# Fitting an antibody to an acidic helix and its neighbouring loop

How can a binder accommodate charged and oily groups side by side? This site, on a MazG nucleotide pyrophosphohydrolase domain protein from Sphingomonas, placed helical glutamates beside phenylalanines and a loop with accessible backbone. Burying hydrocarbon is generally favourable, whereas burying a carboxylate is costly unless new partners replace its water.

Target sequence: MNRKEHLMITAAEEAMEVGHRISKALRFGLTEVQPGQPLTNAERIIDEFHDLFVMMEMLREEGHLPYTSFVPGIEKTDAKREKVNRLMDTISRREGTLDD

Starting antibody Fv: VH: QVQLVESGGGVVRPGRSLRLSCAASGFTFSDHNMNWVRQAPGKGLEWVAYIGVDPNFIYYRDSVKGRFTISRDDSKNTLYLQMNSLRTEDTAVYYCARLNVDYSSSSYLPIGMDVWGLGTTVTVSS VL: DIVMTQSPLSLSVTPGEPASISCRSSQSLLLLNGYNYLDWYLQKPGHSPQLLIYLASRRASGVPDRFSGSGSGTEYTLKISRVEAEDVGVYYCMQRLDEPFTFGQGTKLEIK

Predicted structure:
Amino acid sequence: MNRKEHLMITAAEEAMEVGHRISKALRFGLTEVQPGQPLTNAERIIDEFHDLFVMMEMLREEGHLPYTSFVPGIEKTDAKREKVNRLMDTISRREGTLDD
Amino acid sequence: QVQLVESGGGVVRPGRSLRLSCAASGFTFSDHNMNWVRQAPGKGLEWVAYIGVDPNFIYYRDSVKGRFTISRDDSKNTLYLQMNSLRTEDTAVYYCARLNVDYSSSSYLPIGMDVWGLGTTVTVSS
Amino acid sequence: DIVMTQSPLSLSVTPGEPASISCRSSQSLLLLNGYNYLDWYLQKPGHSPQLLIYLASRRASGVPDRFSGSGSGTEYTLKISRVEAEDVGVYYCMQRLDEPFTFGQGTKLEIK
Repeated sequence: MNRKEHLMITAAEEAMEVGHRISKALRFGLTEVQPGQPLTNAERIIDEFHDLFVMMEMLREEGHLPYTSFVPGIEKTDAKREKVNRLMDTISRREGTLDD
Repeated sequence: QVQLVESGGGVVRPGRSLRLSCAASGFTFSDHNMNWVRQAPGKGLEWVAYIGVDPNFIYYRDSVKGRFTISRDDSKNTLYLQMNSLRTEDTAVYYCARLNVDYSSSSYLPIGMDVWGLGTTVTVSS
Repeated sequence: DIVMTQSPLSLSVTPGEPASISCRSSQSLLLLNGYNYLDWYLQKPGHSPQLLIYLASRRASGVPDRFSGSGSGTEYTLKISRVEAEDVGVYYCMQRLDEPFTFGQGTKLEIK
């Protein structure tokens, strides 16, 4: 495995850790501290997101990703927020899965 | 010694083509993003083009898009700039420069354009 | 495009005295990782550009400690604590946050 592939795998692992910590927070609470750990689940989510961002920026700096700003534009941000809200409203009506 | 050497400049009429080369030595060329930067007589520096370690990631300044093509041949440690449909405003000294990230030590250093060639002169005139 | 604006465009300094050059960007160069993607270059007369400062404040290899960089966001400063004859040339700031990379207009430093 070359450096590029190793960096990509490490980035993928950091993304998985973000998801893992969110799952922990849903099961045990955002303010819960796991035995033997110094941080809450919420603090851990932020730490893992920072690690993911660092890996993504290394990939960009080393020429393995497009050389563009990682700051999304207002249009992309608004579109994503609207899409998420529509999806939540549609699913909630069909399945009754969201609380009021 | 870490070195970049440009060649292929010359005097040409508008509408003609030139191909610039940049020969790299003293470092692992295939590990580095590369740039062309130009400087018109008596003027400031102007970025022209970028090519990534992955050569699919290529960018140009707007004024050269569609006319210039940046490329690299990692087996020959050489960066190229194919310049077609040349205009008088393309008259400049053309530099190649590596965009460096140094991770060979225990540190990670996103340094920037730390090595430049000596430049090759392109003159486009009637 | 991110516009880079330098001031002054020309500077004449007595040897041994300090010099200061400003660079302003049309948008923030600061990323979430805490880095400001702003570099400084010196082009001595008849020479290729050379890197002085990267990421706003870090000296490149071999650059004397009389050169220092500071600033964040949209405003950056290059300082020379004691100007020497070999410091003559044109100084450029450049952003590498996003393509296209853009340079300031340059600041010509001369000795009185």

All structures and outcomes below were computed from models of the interface, not measured. Antibody residues carry H: (heavy chain) or L: (light chain), target residues have no prefix, and numbering is sequential along each chain.

## Trial 1

H:Asn33Asp/H:Gly52Tyr/L:Leu97Phe/L:Asp98Asn caused a large predicted loss against the starting design, the current lead. H:Asn33 had hydrogen-bonded to the Glu61 backbone, H:Gly52 had grazed Gly63, and the light-chain pair had engaged Arg60, Thr68 and Ser69. The variant could not be placed reliably, leaving added charge and crowding as possible causes.

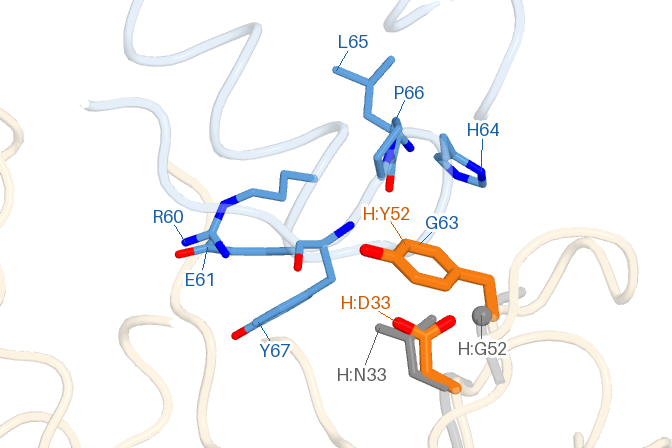
H:Gly52Tyr/H:Asn33Asp overlaid on the earlier pose near Glu61 and Gly63, with old side chains gray, new ones orange and target residues blue. Each close-up shows one of several predicted models, with close polar atoms joined by dashes; only those that persist from model to model count as bonds in the text.

## Trial 2

L:Leu32Met/L:Asn33His/L:Asp98Pro/L:Phe101Val underperformed in silico. The original residues had covered Phe49, Phe53 and the loop from Tyr67 to Ser69. The new arrangement was uncertain, although valine would plausibly cover less of Tyr67 than phenylalanine had.

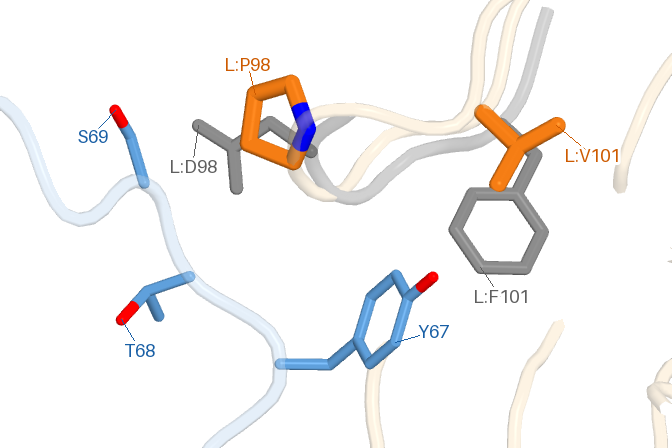
L:Asp98Pro/L:Phe101Val beside Tyr67, Thr68 and Ser69.

## Trial 3

With H:Asn33Tyr/H:Val53Asp/L:Leu32Phe/L:Arg96Ile, computed binding went down sharply. H:Val53 had rested against Gly63 and His64, so aspartate put charge at a packing position, while bulky rings replaced the residues facing Glu61 and the phenylalanines. No dependable model emerged to distinguish these effects.

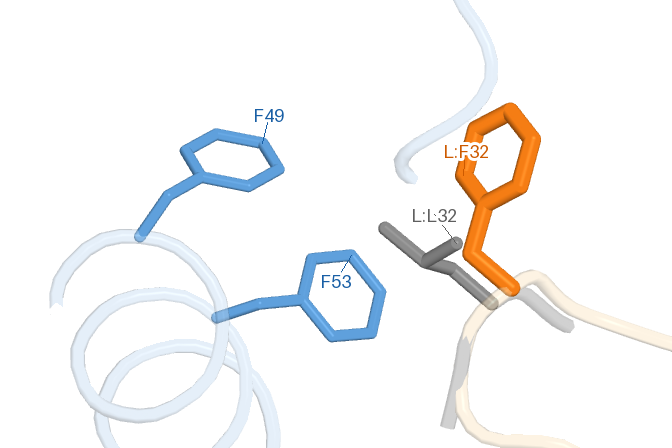
L:Leu32Phe superimposed on the earlier pose near Phe49 and Phe53.

## Trial 4

H:Ser30Lys/H:Asn33Gln/L:Asn33Phe/L:Asp98Thr brought a large predicted loss, and the binding geometry was unresolved. H:Ser30 had lacked a steady contact, whereas L:Asn33 had leaned on Phe53. Glutamine preserved the amide of H:Asn33, but its extra length may have spoiled the bond to Glu61.

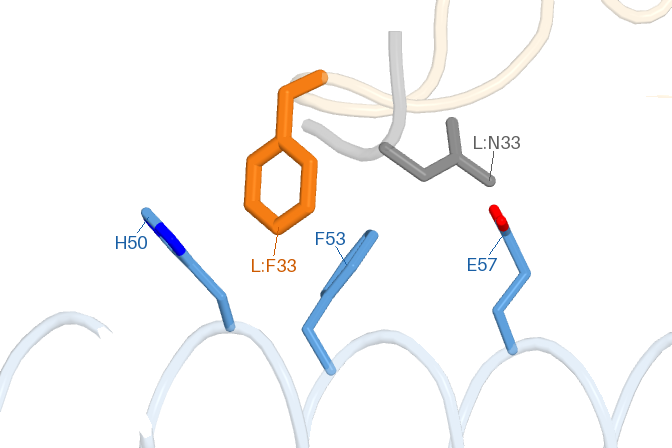
L:Asn33Phe with His50, Phe53 and Glu57.

## Trial 5

The modelled interface deteriorated greatly with H:Asn33Ser/L:Asn33Ile/L:Tyr35Trp/L:Arg96Gly. Serine might have fallen short of Glu61, and glycine might have loosened the backbone through which L:Arg96 had bonded to Tyr67. Without a trustworthy structure, both ideas remained conjecture.

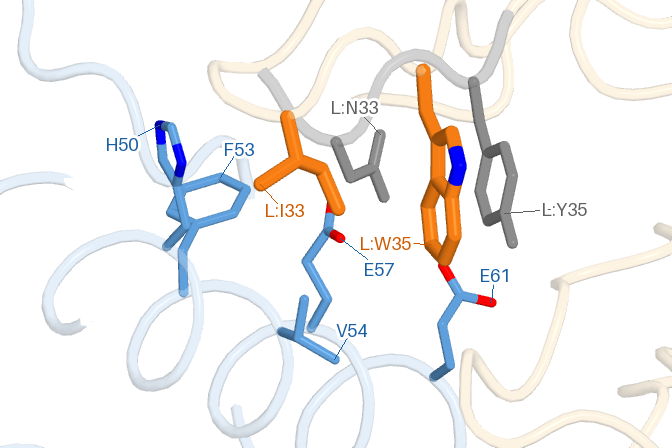
L:Asn33Ile/L:Tyr35Trp near Phe53, Glu57 and Glu61.

## Trial 6

L:Asp98Thr alone left computed binding essentially unchanged and was not adopted. Like aspartate, threonine at this CDR-L3 position lay against Thr68 and Ser69 and hydrogen-bonded to the Ser69 backbone. The negative charge therefore seemed dispensable.

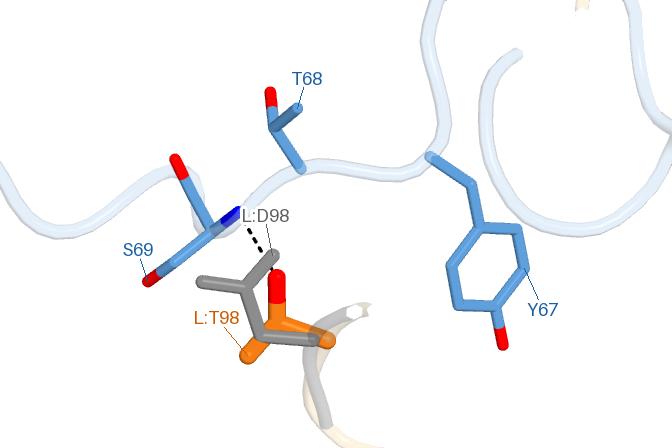
L:Asp98Thr alongside Tyr67, Thr68 and Ser69.

## Trial 7

H:Asn33Asp by itself produced a large predicted loss, with no reliable placement on the target. Asparagine's amide can donate a hydrogen bond to a backbone carbonyl, as this CDR-H1 residue probably had at Glu61. Aspartate has nearly the same shape but lacks that donor and brings negative charge toward an acidic surface. A need for a precisely positioned donor would also fit the earlier losses involving tyrosine, glutamine and serine, although those came with other replacements.

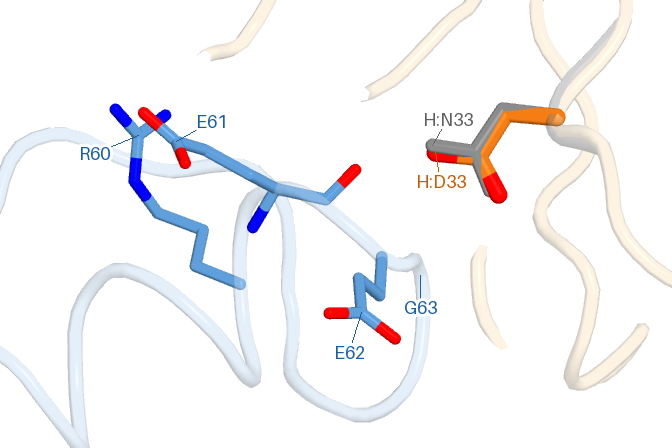
H:Asn33Asp laid onto the earlier pose near Arg60, Glu61 and Glu62.

## Trial 8

L:Glu99Val gave a predicted gain and became the current lead. Glutamate in CDR-L3 had only brushed Tyr67, whereas valine packed against it, joining H:Tyr50, H:Tyr59 and L:Phe101. A compact hydrocarbon probably suited this aromatic neighbourhood better than a carboxylate.

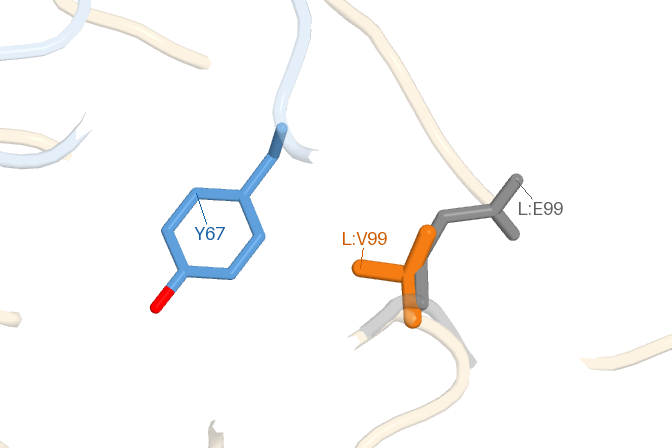
L:Glu99Val next to Tyr67.

## Trial 9

H:Tyr108Arg underperformed the new lead in silico. The CDR-H3 tyrosine had contacted Met58 and hydrogen-bonded to Glu61 and Glu62. Arginine might have seemed a natural partner for those acids, but it settled against Arg3 instead. Lost contacts and repulsion between positive charges were likely explanations.

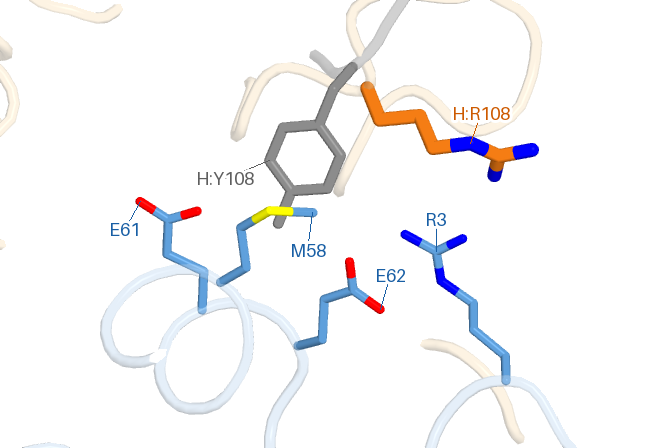
H:Tyr108Arg among Arg3, Met58, Glu61 and Glu62.

## Trial 10

With L:Leu32Met, computed binding held about level, so leucine stayed. Both side chains reached from CDR-L1 to Phe49 and Phe53, suggesting that this patch accepted more than one hydrophobic shape.

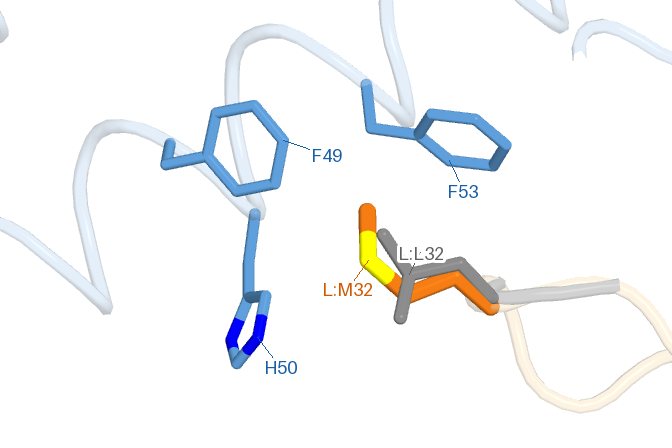
L:Leu32Met facing Phe49, His50 and Phe53.

## Trial 11

L:Tyr37Ala sent computed binding steeply down. This CDR-L1 tyrosine had hydrogen-bonded to Glu57 and Glu61. Alanine offered neither the hydroxyl nor the ring that positioned it, which may explain why no convincing complex was predicted.

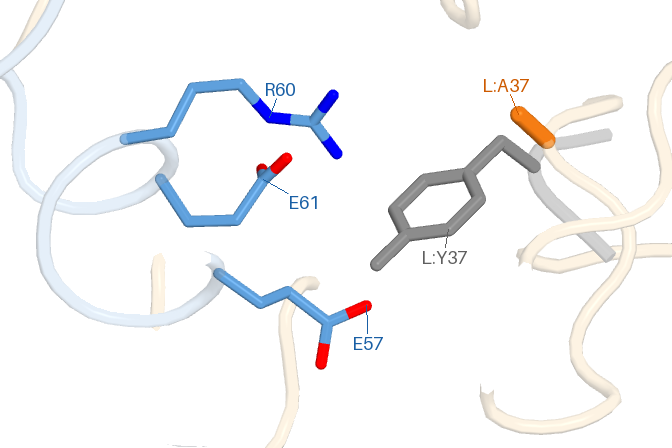
L:Tyr37Ala with Glu57, Arg60 and Glu61.

## Trial 12

H:Tyr108Asn/L:Leu31Tyr/L:Arg96Ile/L:Asp98Ile underperformed severely in silico. The replacements removed the ring beside Met58, enlarged a residue that had skimmed Glu57 and Val71, and altered the partners of Tyr67 and Ser69. The resulting pose was too uncertain to single out a cause.

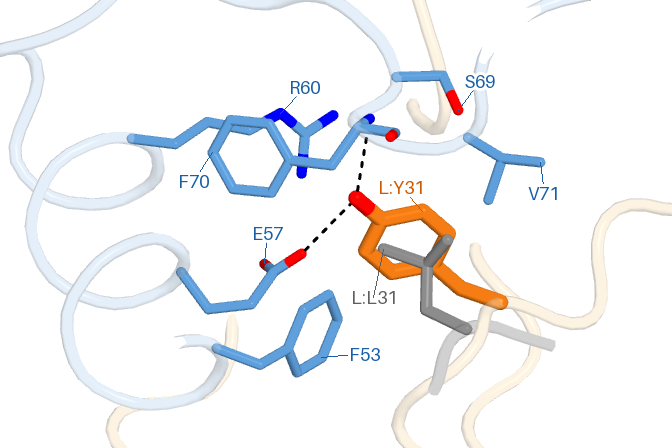
L:Leu31Tyr near Phe53, Glu57, Arg60 and Val71.

## Trial 13

The modelled interface improved with L:Asn33Ser, which joined L:Glu99Val in the current lead. Asparagine had rested on Phe53; serine instead hydrogen-bonded to Glu57, and neighbouring L:Leu32 gained contact with His50. A small hydroxyl side chain apparently satisfied the acid while letting CDR-L1 settle against the helix.

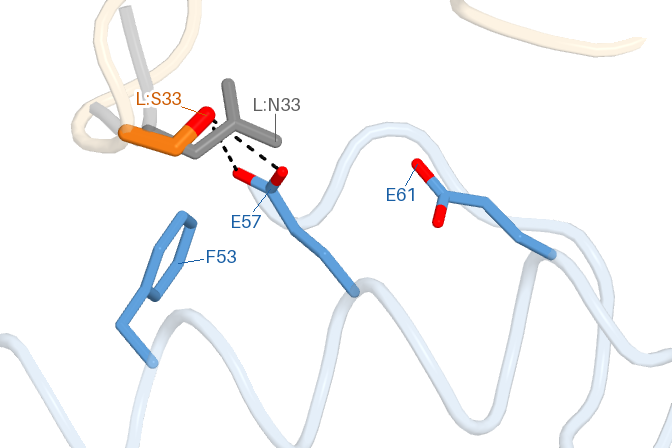
L:Asn33Ser beside Phe53, Glu57 and Glu61.

## Trial 14

A large predicted loss followed H:Val53Phe/L:Leu31Val/L:Ser33Arg/L:Arg96Ser. The serine bonded to Glu57 was gone, the leucine against Phe53 and Glu57 was shortened, and a ring replaced the valine beside Gly63. Poor steric fit was plausible, but the variant's orientation could not be established.

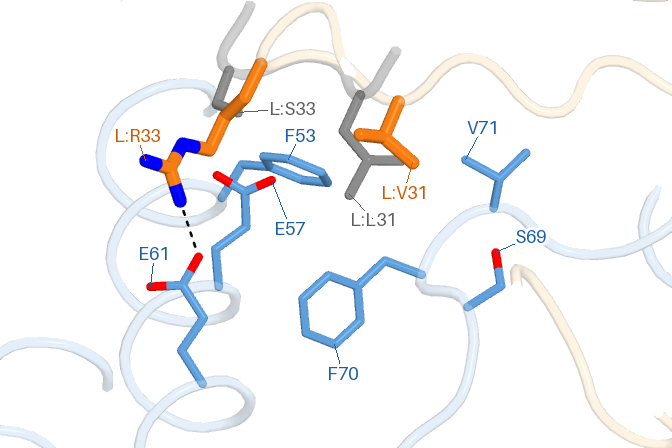
L:Leu31Val/L:Ser33Arg near Phe53, Glu57 and Glu61.

## Trial 15

H:Asn56Lys/H:Phe57Trp/H:Asp102Tyr/L:Leu32Ile outperformed the current lead in silico, and all four replacements were carried forward. In CDR-H2, tryptophan kept phenylalanine's packing against Leu65 and Pro66 and added a hydrogen bond to the His64 backbone, as its ring NH allows. H:Lys56 and H:Tyr102 made no steady contact, though both shifted charge in a direction that might suit an acidic site.

L:Ile32 retained Phe53 but gave up Phe49 and His50. Elsewhere, L:Arg96 gained a salt bridge to Glu61, L:Ser33 met Phe53 and L:Tyr35 met Glu57, while H:Tyr108 lost its bond to Glu61 and some other packing lapsed. No single replacement could be credited.

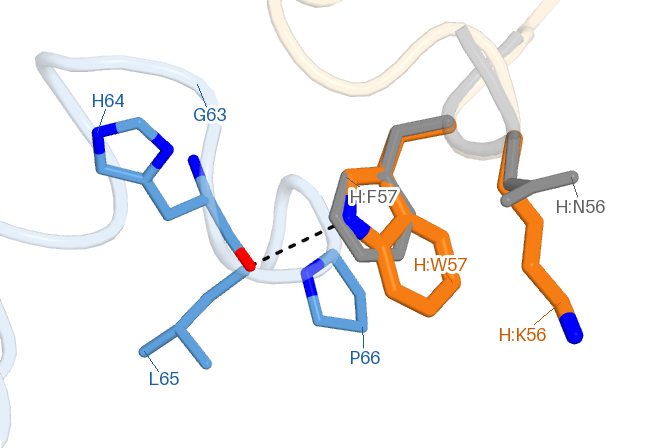
H:Phe57Trp/H:Asn56Lys along Gly63, His64, Leu65 and Pro66.

## Trial 16

With H:Tyr108Asp, the modelled interface deteriorated greatly. Tyrosine had lain against Met58 and bonded to Glu62, whereas aspartate held no lasting contact. Since both charges had now underperformed here, the position seemed to favour the reach and hydroxyl of a neutral aromatic residue.

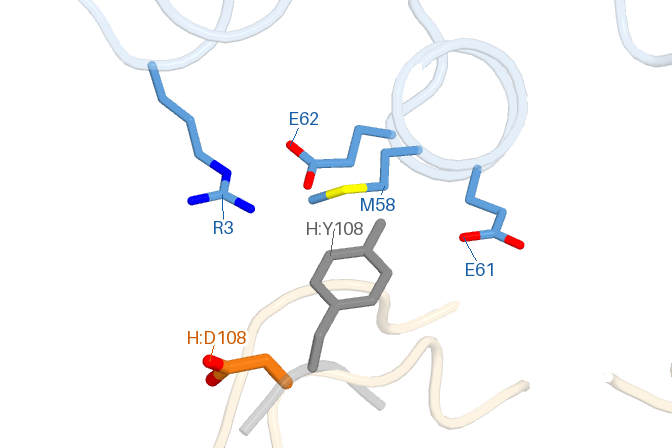
H:Tyr108Asp with Arg3, Met58, Glu61 and Glu62.

## Trial 17

L:Asp98Thr, repeated on the current lead, again made little difference to computed binding and was not kept. Either residue sat against Ser69, reinforcing the impression that charge mattered little here.

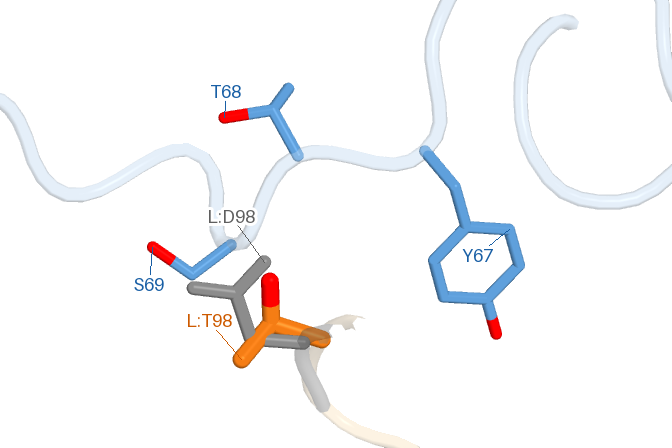
L:Asp98Thr beside Thr68 and Ser69.

## Trial 18

L:Ile32Glu caused a large predicted loss. Glutamate still touched Phe53, but holding a carboxylate against that ring probably carried a dehydration cost. L:Arg96 also lost its salt bridge, and L:Tyr35 and L:Tyr37 lost packing against Glu57. Regained hydrogen bonds from H:Tyr108 and L:Tyr37 to Glu61 evidently did not compensate.

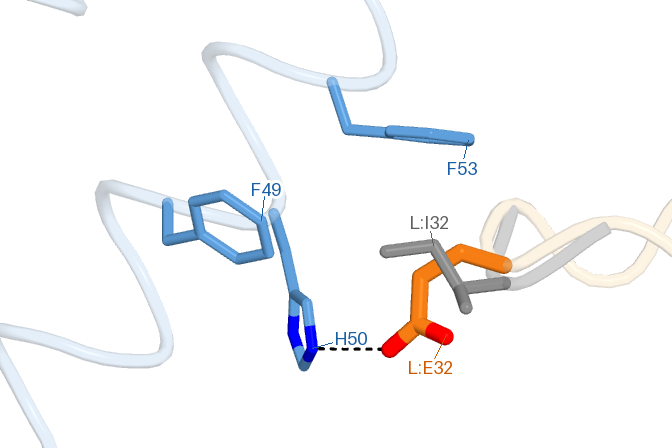
L:Ile32Glu facing Phe49, His50 and Phe53.

## What the target asked of a binder

The best design came from trial 15 and far outperformed the start in silico. It carried H:Asn56Lys/H:Phe57Trp/H:Asp102Tyr/L:Leu32Ile/L:Asn33Ser/L:Glu99Val.

Final antibody Fv: VH: QVQLVESGGGVVRPGRSLRLSCAASGFTFSDHNMNWVRQAPGKGLEWVAYIGVDPKWIYYRDSVKGRFTISRDDSKNTLYLQMNSLRTEDTAVYYCARLNVYYSSSSYLPIGMDVWGLGTTVTVSS VL: DIVMTQSPLSLSVTPGEPASISCRSSQSLLLISGYNYLDWYLQKPGHSPQLLIYLASRRASGVPDRFSGSGSGTEYTLKISRVEAEDVGVYYCMQRLDVPFTFGQGTKLEIK

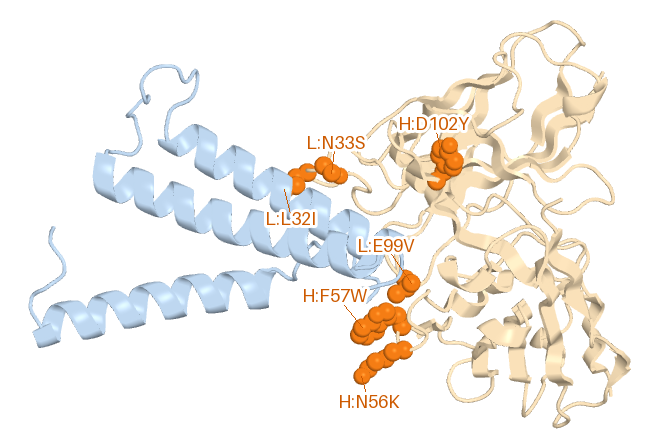
The final complex, with the target pale blue, the antibody pale orange and side chains that differ from the start as orange spheres.

Along the acidic helix, the predictions favoured neutral hydrogen-bond donors: H:Asn33 for the Glu61 backbone, L:Ser33 and L:Tyr37 for Glu57, and H:Tyr108 for Glu62, with its ring against Met58. L:Arg96 supplied a salt bridge, though its contribution was never isolated.

Around the target's rings they favoured hydrophobic side chains: leucine, methionine or isoleucine at L:32 against Phe53, and L:Val99 among the aromatics surrounding Tyr67. The preferred design also held the loop backbone through H:Asp54, H:Trp57 and H:Tyr59, while L:98 accepted aspartate or threonine.

The predictions argued against acids at H:33, H:108 or L:32, arginine at H:108 beside Arg3, and trimming L:Tyr37 to alanine. Overall, they favoured well-placed donors for the target's oxygens and nonpolar cover for its rings.